Nanobody mutations against a bacterial cyanovirin-N domain-containing protein

A phenylalanine on one strand, with another three positions along, marks the site studied on this bacterial cyanovirin-N domain-containing protein. All structures and binding outcomes here were computed, and none was measured in an assay.

Target sequence: MKRNCWLLICVCALLASSAFGQDKCSVRTTHARYGTTCQGFVSTGAGQPLAPFTLLGTCTGDASGFFTCQGTQSFGGFVVPAVDAGQSTVNPDCTGQITYNQGTPSELDINFLVLNDGKELRGMLQNSGSAVQCDLIRMDKDPN

Starting nanobody: EVQLVESGGGLVQAGGSLRLSCVASGIDLELSEMAWYRQPPGNERDWVATIFLIFTDYADSVKGRFTVSRDNAKNTLYLQMNSLEPEDTATYYCWDHIDNIWGQGTLVTVSS

Co-folded model of the target and the binder:
């Protein structure tokens, strides 16, 4: 009659892994309003020079991971409104991706990291021919 | 209320030219990212051309034949279509990115 040694070791290892567990992220982790800045260089069309780009705005992620963003952009030195909306996915390892304006000429693909339990998002534009990084800092004070 | 109204479609023979217009009201086209799309009969809507600020871009299938432009005084977007081919037959739509608004479309038929 002796079981145990093997089972107890496995249970401890599983509990240690769970307790040491990675921050579990989901689209609910990004359910917040963010102050947003972006900077870099964007494509202006095939065979055309890149334009310098900056953005200052806000983005709100809902409980389903849908983001709505508005603000201003400096696109090649022209300061105009910026409006984007799109659906994200968030993995348990706190990586994520979002496609803004899917199916339109303004489609943007961004890979991002969820940091500090959703208090900070850091993303990079994946569209070919562009190089843009964005930082999102949580503005609201009421996280779950 | 934002509205986009396309016009200038019609029947044209292959090799011909046509100019489409999209008159906007309720928005300032100068500040907006505007695009032309087309929907061939029985097919999905395809991107044709985009204008944003001083920048323009074109689908490969129309590059060199089509020109998008804007008259800010008339708040009107244009698509000049030259060297038309039967494959260009479609309903053409203008689109406003900021408001996510589409026009009603204007039909272009290119006969051989």
């Amino acid at each position: 009659m002796k079981r145990n040694c093997w089972l107890l070791i496995c249970v401890c290892a599983l509990l240690a892994s769970s307790a040491f567990g990675q921050d579990k992220c989901s689209v609910r982790t990004t359910h917040a309003r963010y102050g947003t800045t972006c900077q870099g260089f964007v494509s202006t069309g095939a065979g055309q020079p890149l334009a310098p780009f900056t953005l200052l705005g806000t983005c709100t992620g809902d409980a389903s991971g849908f983001f709505t963003c508005q603000g201003t952009q400096s696109f090649g030195g022209f300061v105009v409104p910026a409006v984007d909306a799109g659906q994200s996915t968030v993995n348990p390892d706190c990586t994520g991706q979002i496609t803004y304006n899917q199916g339109t000429p303004s489609e943007l693909d961004i890979n991002f990291l969820v940091l500090n339990d959703g208090k900070e998002l850091r993303g990079m534009l994946q569209n070919s021919g562009s190089a843009v990084q964005c930082d999102l800092i949580r503005m609201d004070k009421d996280p779950n | 209320e934002v509205q986009l109204v396309e016009s200038g479609g019609g029947l044209v023979q292959a090799g011909g030219s046509l100019r489409l217009s999209c008159v906007a009201s309720g928005i300032d086209l100068e500040l907006s990212e505007m695009a032309w799309y087309r929907q061939p009969p029985g097919n999905e809507r395809d991107w044709v051309a985009t204008i944003f600020l001083i920048f323009t871009d074109y689908a490969d299938s129309v590059k060199g034949r089509f020109t998008v432009s804007r008259d800010n005084a008339k708040n009107t977007l244009y698509l000049q279509m030259n060297s038309l081919e039967p494959e260009d037959t479609a309903t053409y739509y203008c689109w406003d990115h900021i408001d996510n608004i589409w026009g009603q479309g204007t039909l272009v038929t290119v006969s051989s």

Residues are numbered sequentially along each chain, without an antibody numbering scheme. In the starting model, the binder's CDR2 lay against target F75, F78 and the T44 loop, while its CDR3 met the target loop running from N101 to S106. Each mutant was built from, and compared with, the best design up to that point, called the parent sequence.

1. The predicted verdict on I54V was unchanged binding. This CDR2 isoleucine rested against target F78, and valine did the same. The extra carbon of isoleucine appeared dispensable, but the mutation offered no gain and was not kept.

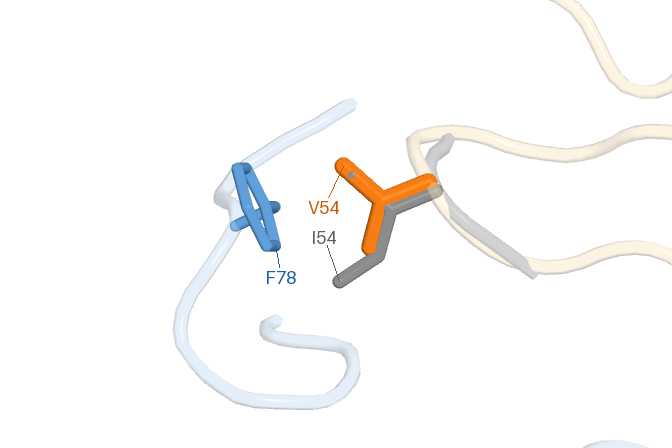
I54V beside target F78, with the old side chain in gray, the new one in orange and target residues in blue. The close-ups each come from a single predicted structure, whose polar contacts are dashed; the text goes by what most predictions agree on, which may be fewer bonds.

2. As a result of W95F, predicted affinity decreased. The CDR3 tryptophan had covered target T104 and P105, whereas the mutant could not be placed reliably on the target. Proline rings stack well against aromatic faces, and the smaller phenyl ring probably offered too little surface.

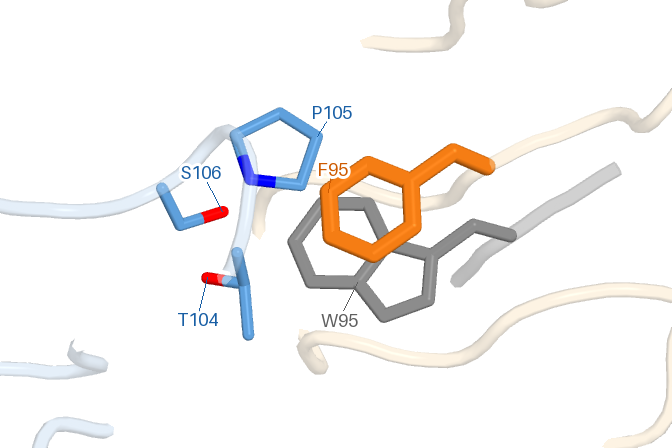
W95F with target T104, P105 and S106.

3. The binder carrying L53P underperformed the parent sequence in predicted binding. L53, in CDR2, had touched both target F75 and F78, and the proline mutant had no dependable bound position. Proline restricts the backbone and removes its amide hydrogen, which may have distorted the loop.

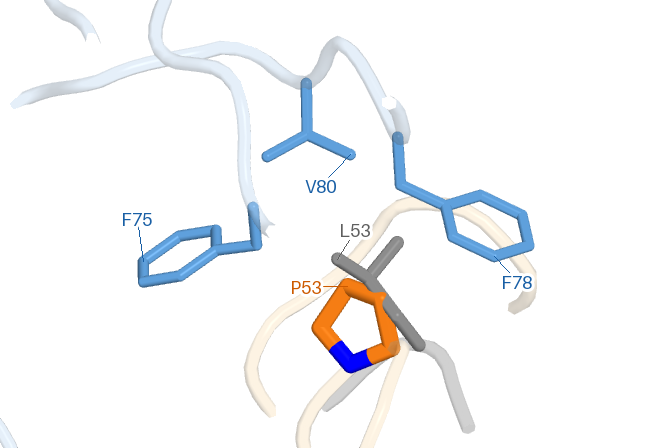
L53P with target F75, F78 and V80.

4. I98A seemed to diminish computed affinity. The CDR3 isoleucine had only grazed target V83, yet with alanine the model of the complex became uncertain. So faint a contact did not readily explain the loss.

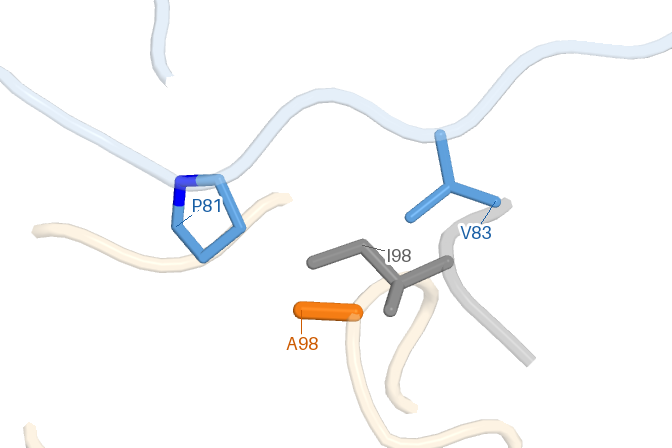
I98A with target P81 and V83.

5. For F55Y, the verdict was improved predicted binding. Both rings lay against target T44 and F75 from CDR2, so the contacts did not account for the gain. A hydroxyl may suit the partly polar surroundings of the T44 loop, although no new hydrogen bond was seen. This mutant became the parent sequence.

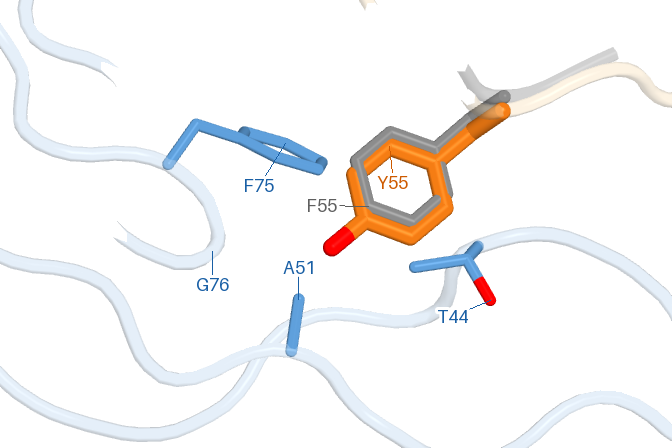
F55Y with target T44, A51, F75 and G76.

6. With I54F and Y55F together, modelled affinity fell. I54 had contacted target F78, and Y55 had contacted T44 and F75, but the mutant lacked a well-defined binding mode. Y55F gave back the previous gain. Since the starting design had docked with F55, the further uncertainty suggested that a ring at position 54 fitted poorly beside F78.

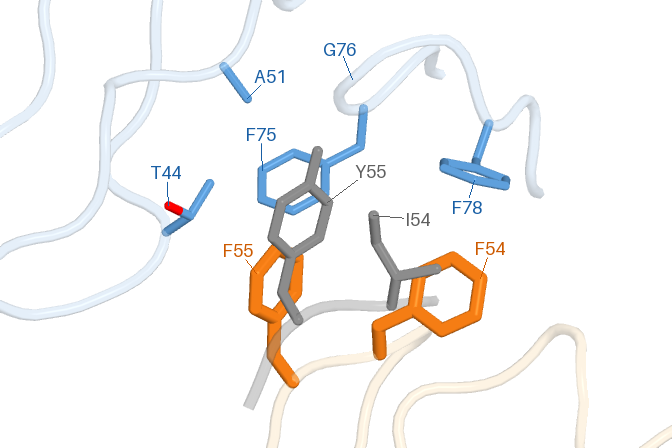
I54F and Y55F with target T44, F75, G76 and F78.

7. The D57T mutant matched the parent sequence in predicted binding. The CDR2 aspartate had sat against target G45, while threonine only brushed T44, and the backbone hydrogen bond between binder T56 and target Q48 disappeared. Neither lost contact seemed to matter much. The parent sequence was retained.

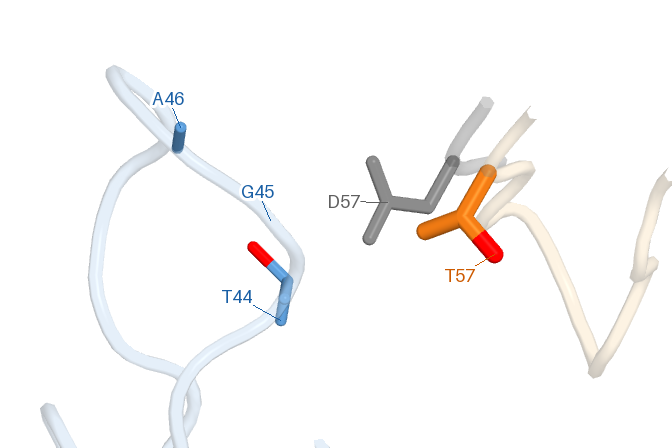
D57T with target T44, G45 and A46.

8. Y55N appeared to diminish predicted affinity sharply. The tyrosine had lain across target T44 and F75, and the asparagine mutant found no convincing placement. A short polar amide probably could not replace a broad ring against F75.

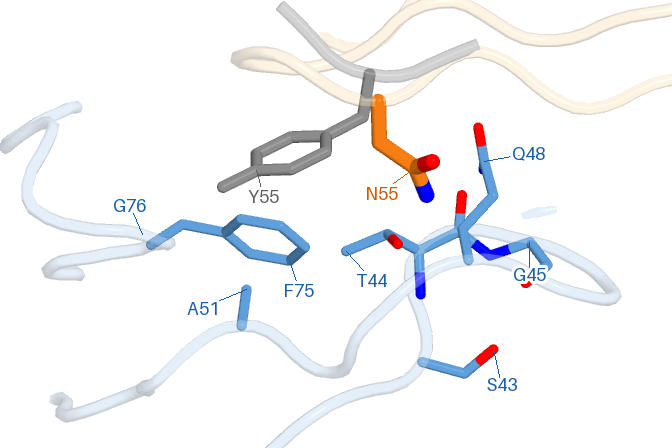
Y55N, laid onto the earlier design's pose, with target T44, G45, F75 and G76.

9. The computed verdict on Y55F with H97K was reduced binding. F55 still met target T44 and F75. In CDR3, lysine kept the histidine's hydrogen bonds to target S106 and the V83 backbone, lost its contact with N101 and added a salt bridge to D84. Elsewhere, binder F52, T56 and D57 lost their contacts with target Q73, Q48 and G45, respectively. The salt bridge did not offset these changes, but H97K could not be blamed alone, since F55 was already the less favored ring.

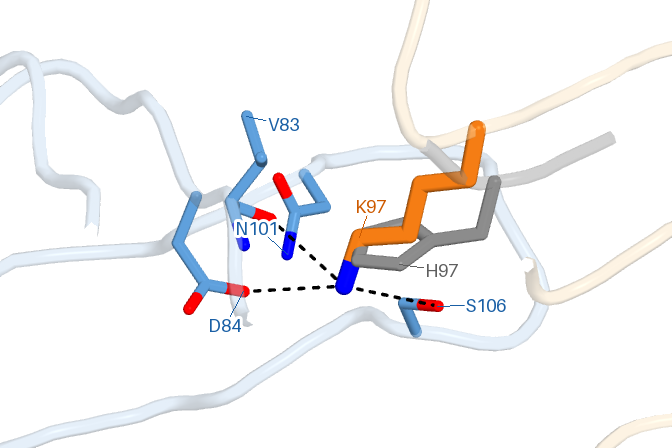
H97K with target V83, D84, N101 and S106.

10. As a result of L53R and D57T, predicted affinity dropped steeply. L53 had met target F75 and F78, and D57 had met G45, but the double mutant could not be docked with confidence. D57T alone had been neutral, which pointed to the arginine, a long, charged residue facing a nonpolar patch.

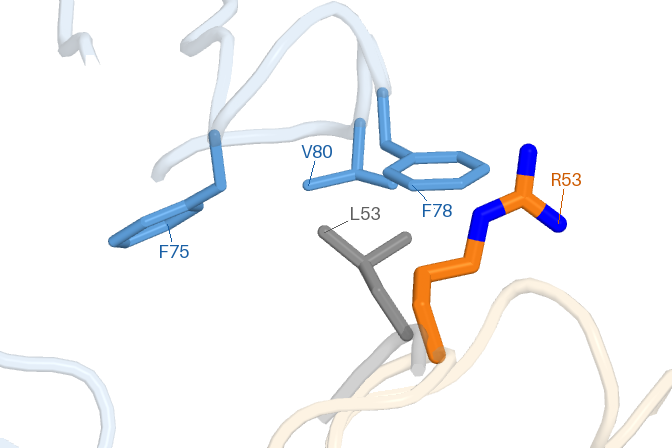
L53R with target F75, F78 and V80.

11. The binder carrying L53G and T56R fell far short of the parent sequence in modelled binding. Its placement was unresolved, where previously L53 had touched the two target phenylalanines and the T56 backbone had hydrogen-bonded to target Q48. Glycine removes a nonpolar side chain and loosens the loop, while arginine adds bulk and charge. Their effects were not separated.

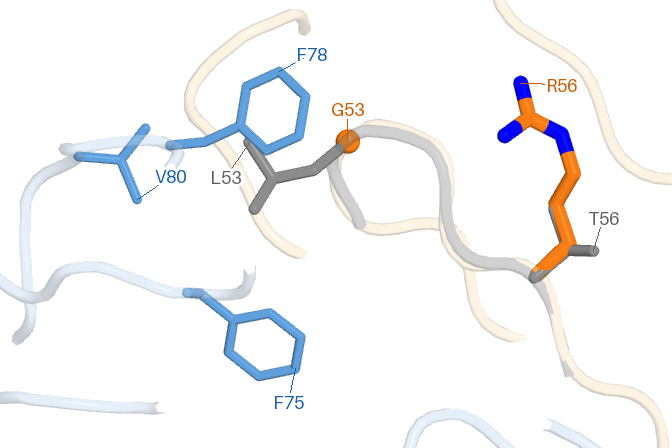
L53G and T56R, laid onto the earlier design's pose, with target F75, F78 and V80.

12. Y55S seemed to weaken predicted binding. No trustworthy arrangement replaced the one in which tyrosine met target T44 and F75. Serine offers a hydroxyl without a ring, so this result, like Y55N, suggested that the aromatic surface was the main requirement.

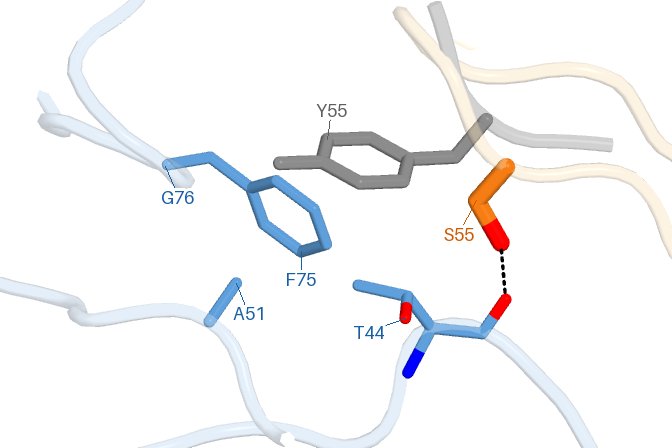
Y55S with target T44, A51, F75 and G76.

13. The verdict on L31F with L53H was greatly reduced predicted binding. L31, in CDR1, had skimmed target V80 and P81, and L53 had lain against F75 and F78. The mutant had no settled position. Histidine may have been too polar for the patch, or phenylalanine too bulky at its edge, but neither was tested alone.

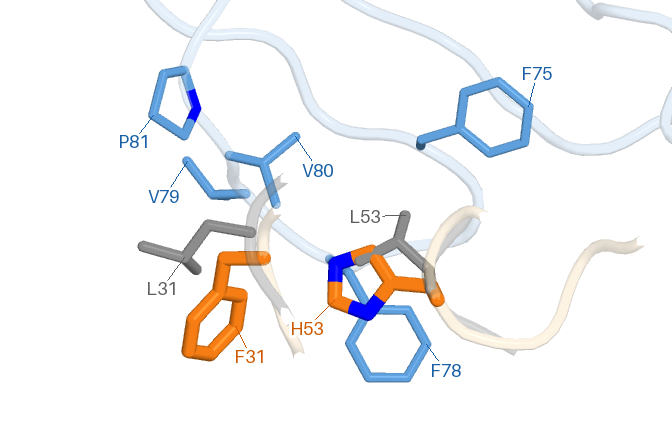
L31F and L53H with target F75, F78, V80 and P81.

14. After D57E, computed affinity held. Glutamate gave up the aspartate's contact with target G45 and made no lasting one of its own, and the bond from binder T56 to target Q48 was again lost. As with D57T, these contacts appeared to contribute little, and the parent sequence stayed the same.

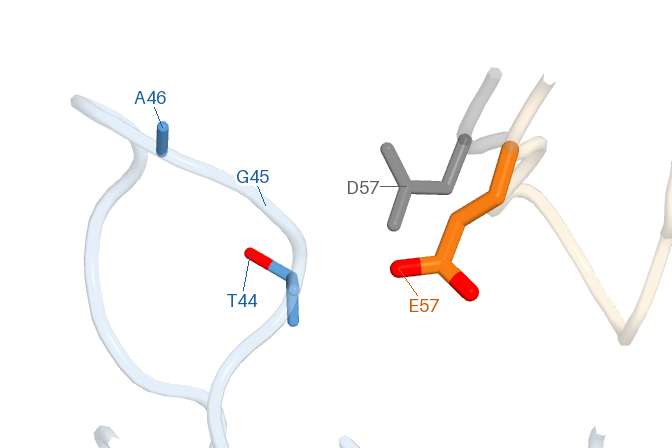
D57E with target T44, G45 and A46.

15. The L53V mutant outperformed the parent sequence in predicted binding. Leucine had reached both target F75 and F78, whereas valine touched only F78, so added contact was not the explanation. A compact, beta-branched side chain may have steadied CDR2 while keeping it nonpolar. The mutation was carried forward alongside Y55.

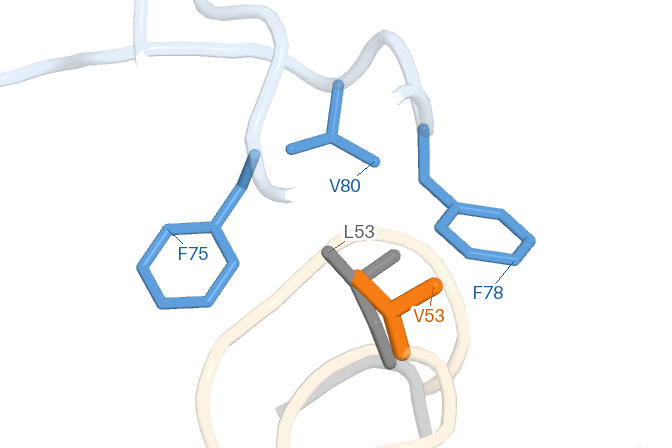
L53V with target F75, F78 and V80.

16. F52L with T56I seemed to diminish modelled affinity severely. F52, in CDR2, had spanned target Q73, F75 and V80, and the T56 backbone had bonded to Q48. The mutant yielded no credible complex. Losing the ring was a plausible cause, but this pair could not exclude an effect of isoleucine on the loop.

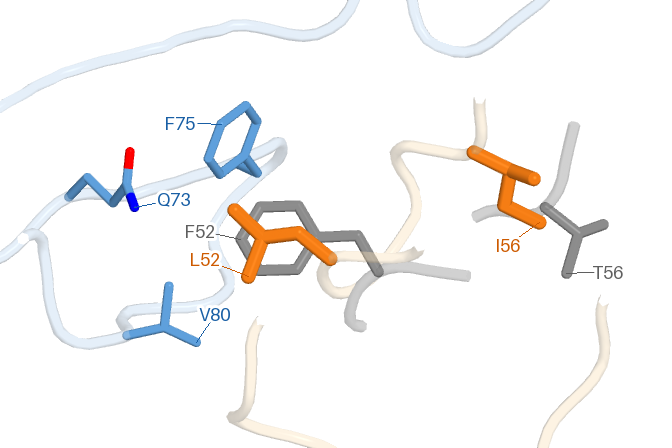
F52L and T56I with target Q73, F75 and V80.

17. The predicted verdict on E33Q with D57W was improved binding. In CDR1, E33 had no persistent contact in this parent sequence, whereas Q33 rested against target S106. W57 exchanged the aspartate's contact with G45 for contacts with T44 and F75, and the bond from binder T56 to target Q48 was lost. Extra aromatic cover for F75 may have helped, as may the removal of negative charge, but neither mutation was isolated. Both entered the parent sequence.

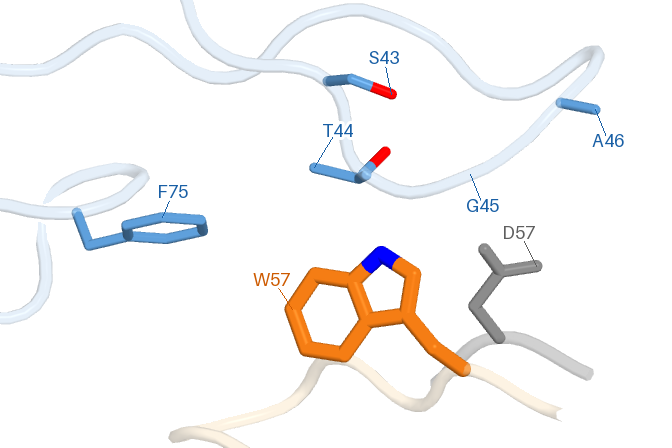
D57W with target T44, G45 and F75.

18. As a result of F52L alone, predicted affinity decreased. Leucine kept the contact with target F75 but no longer reached Q73 or V80. Binder Q33 switched from resting against target S106 to hydrogen-bonding with it, and binder I98 gained contact with target V83, but these shifts did not compensate. The full ring seemed necessary to span this surface, and F52 was retained.

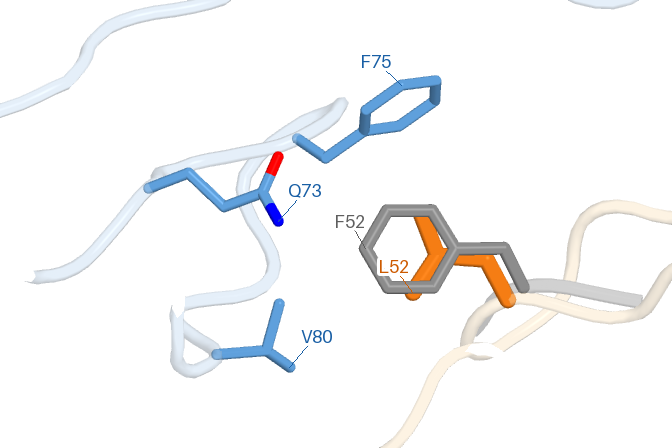
F52L with target Q73, F75 and V80.

The best design overall was mutant 17, which carried E33Q, L53V, F55Y and D57W. It was predicted to bind far better than the starting nanobody, although its modelled interface was only moderately confident.

Final sequence: EVQLVESGGGLVQAGGSLRLSCVASGIDLELSQMAWYRQPPGNERDWVATIFVIYTWYADSVKGRFTVSRDNAKNTLYLQMNSLEPEDTATYYCWDHIDNIWGQGTLVTVSS

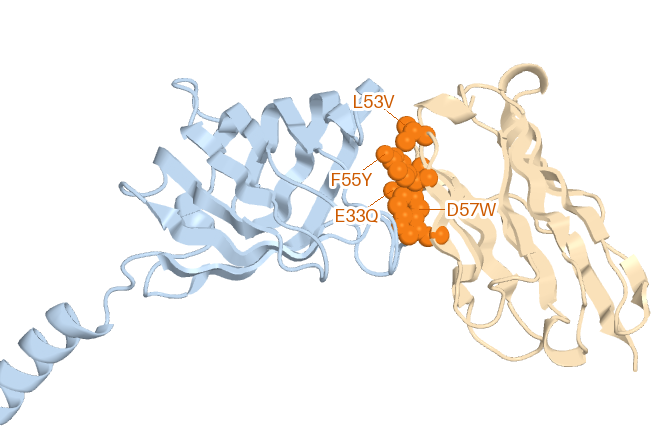
The whole final complex, with the target in pale blue, the binder in pale orange and side chains that differ from the start as orange spheres.

Overall, the predictions favored aromatic cover around target F75. Binder F52 spanned Q73, F75 and V80, while Y55 and W57 met both T44 and F75, with Y55 also touching G76. Tyrosine was the best residue tried at 55, and the support for W57 was shared with Q33. Target F78 was best served by compact aliphatic side chains, namely valine at binder position 53 and isoleucine or valine at 54.

On the other side of the site, the predictions favored tryptophan at binder position 95 against target T104 and P105, with framework Y37 and W47 and CDR2 T50 also meeting the proline. Binder H97 supplied hydrogen bonds to target S106 and the V83 backbone, and L31 and I98 lay against target P81.

The predictions disfavored smaller side chains at binder positions 52, 95 and 98, small polar ones at 55, and proline at 53. Arginine, glycine or histidine at 53 and phenylalanine at 54 also looked best avoided, though each was tried only alongside another mutation. The hydrogen bond to target Q48 appeared expendable, and the mutant with a salt bridge to D84 showed no predicted gain.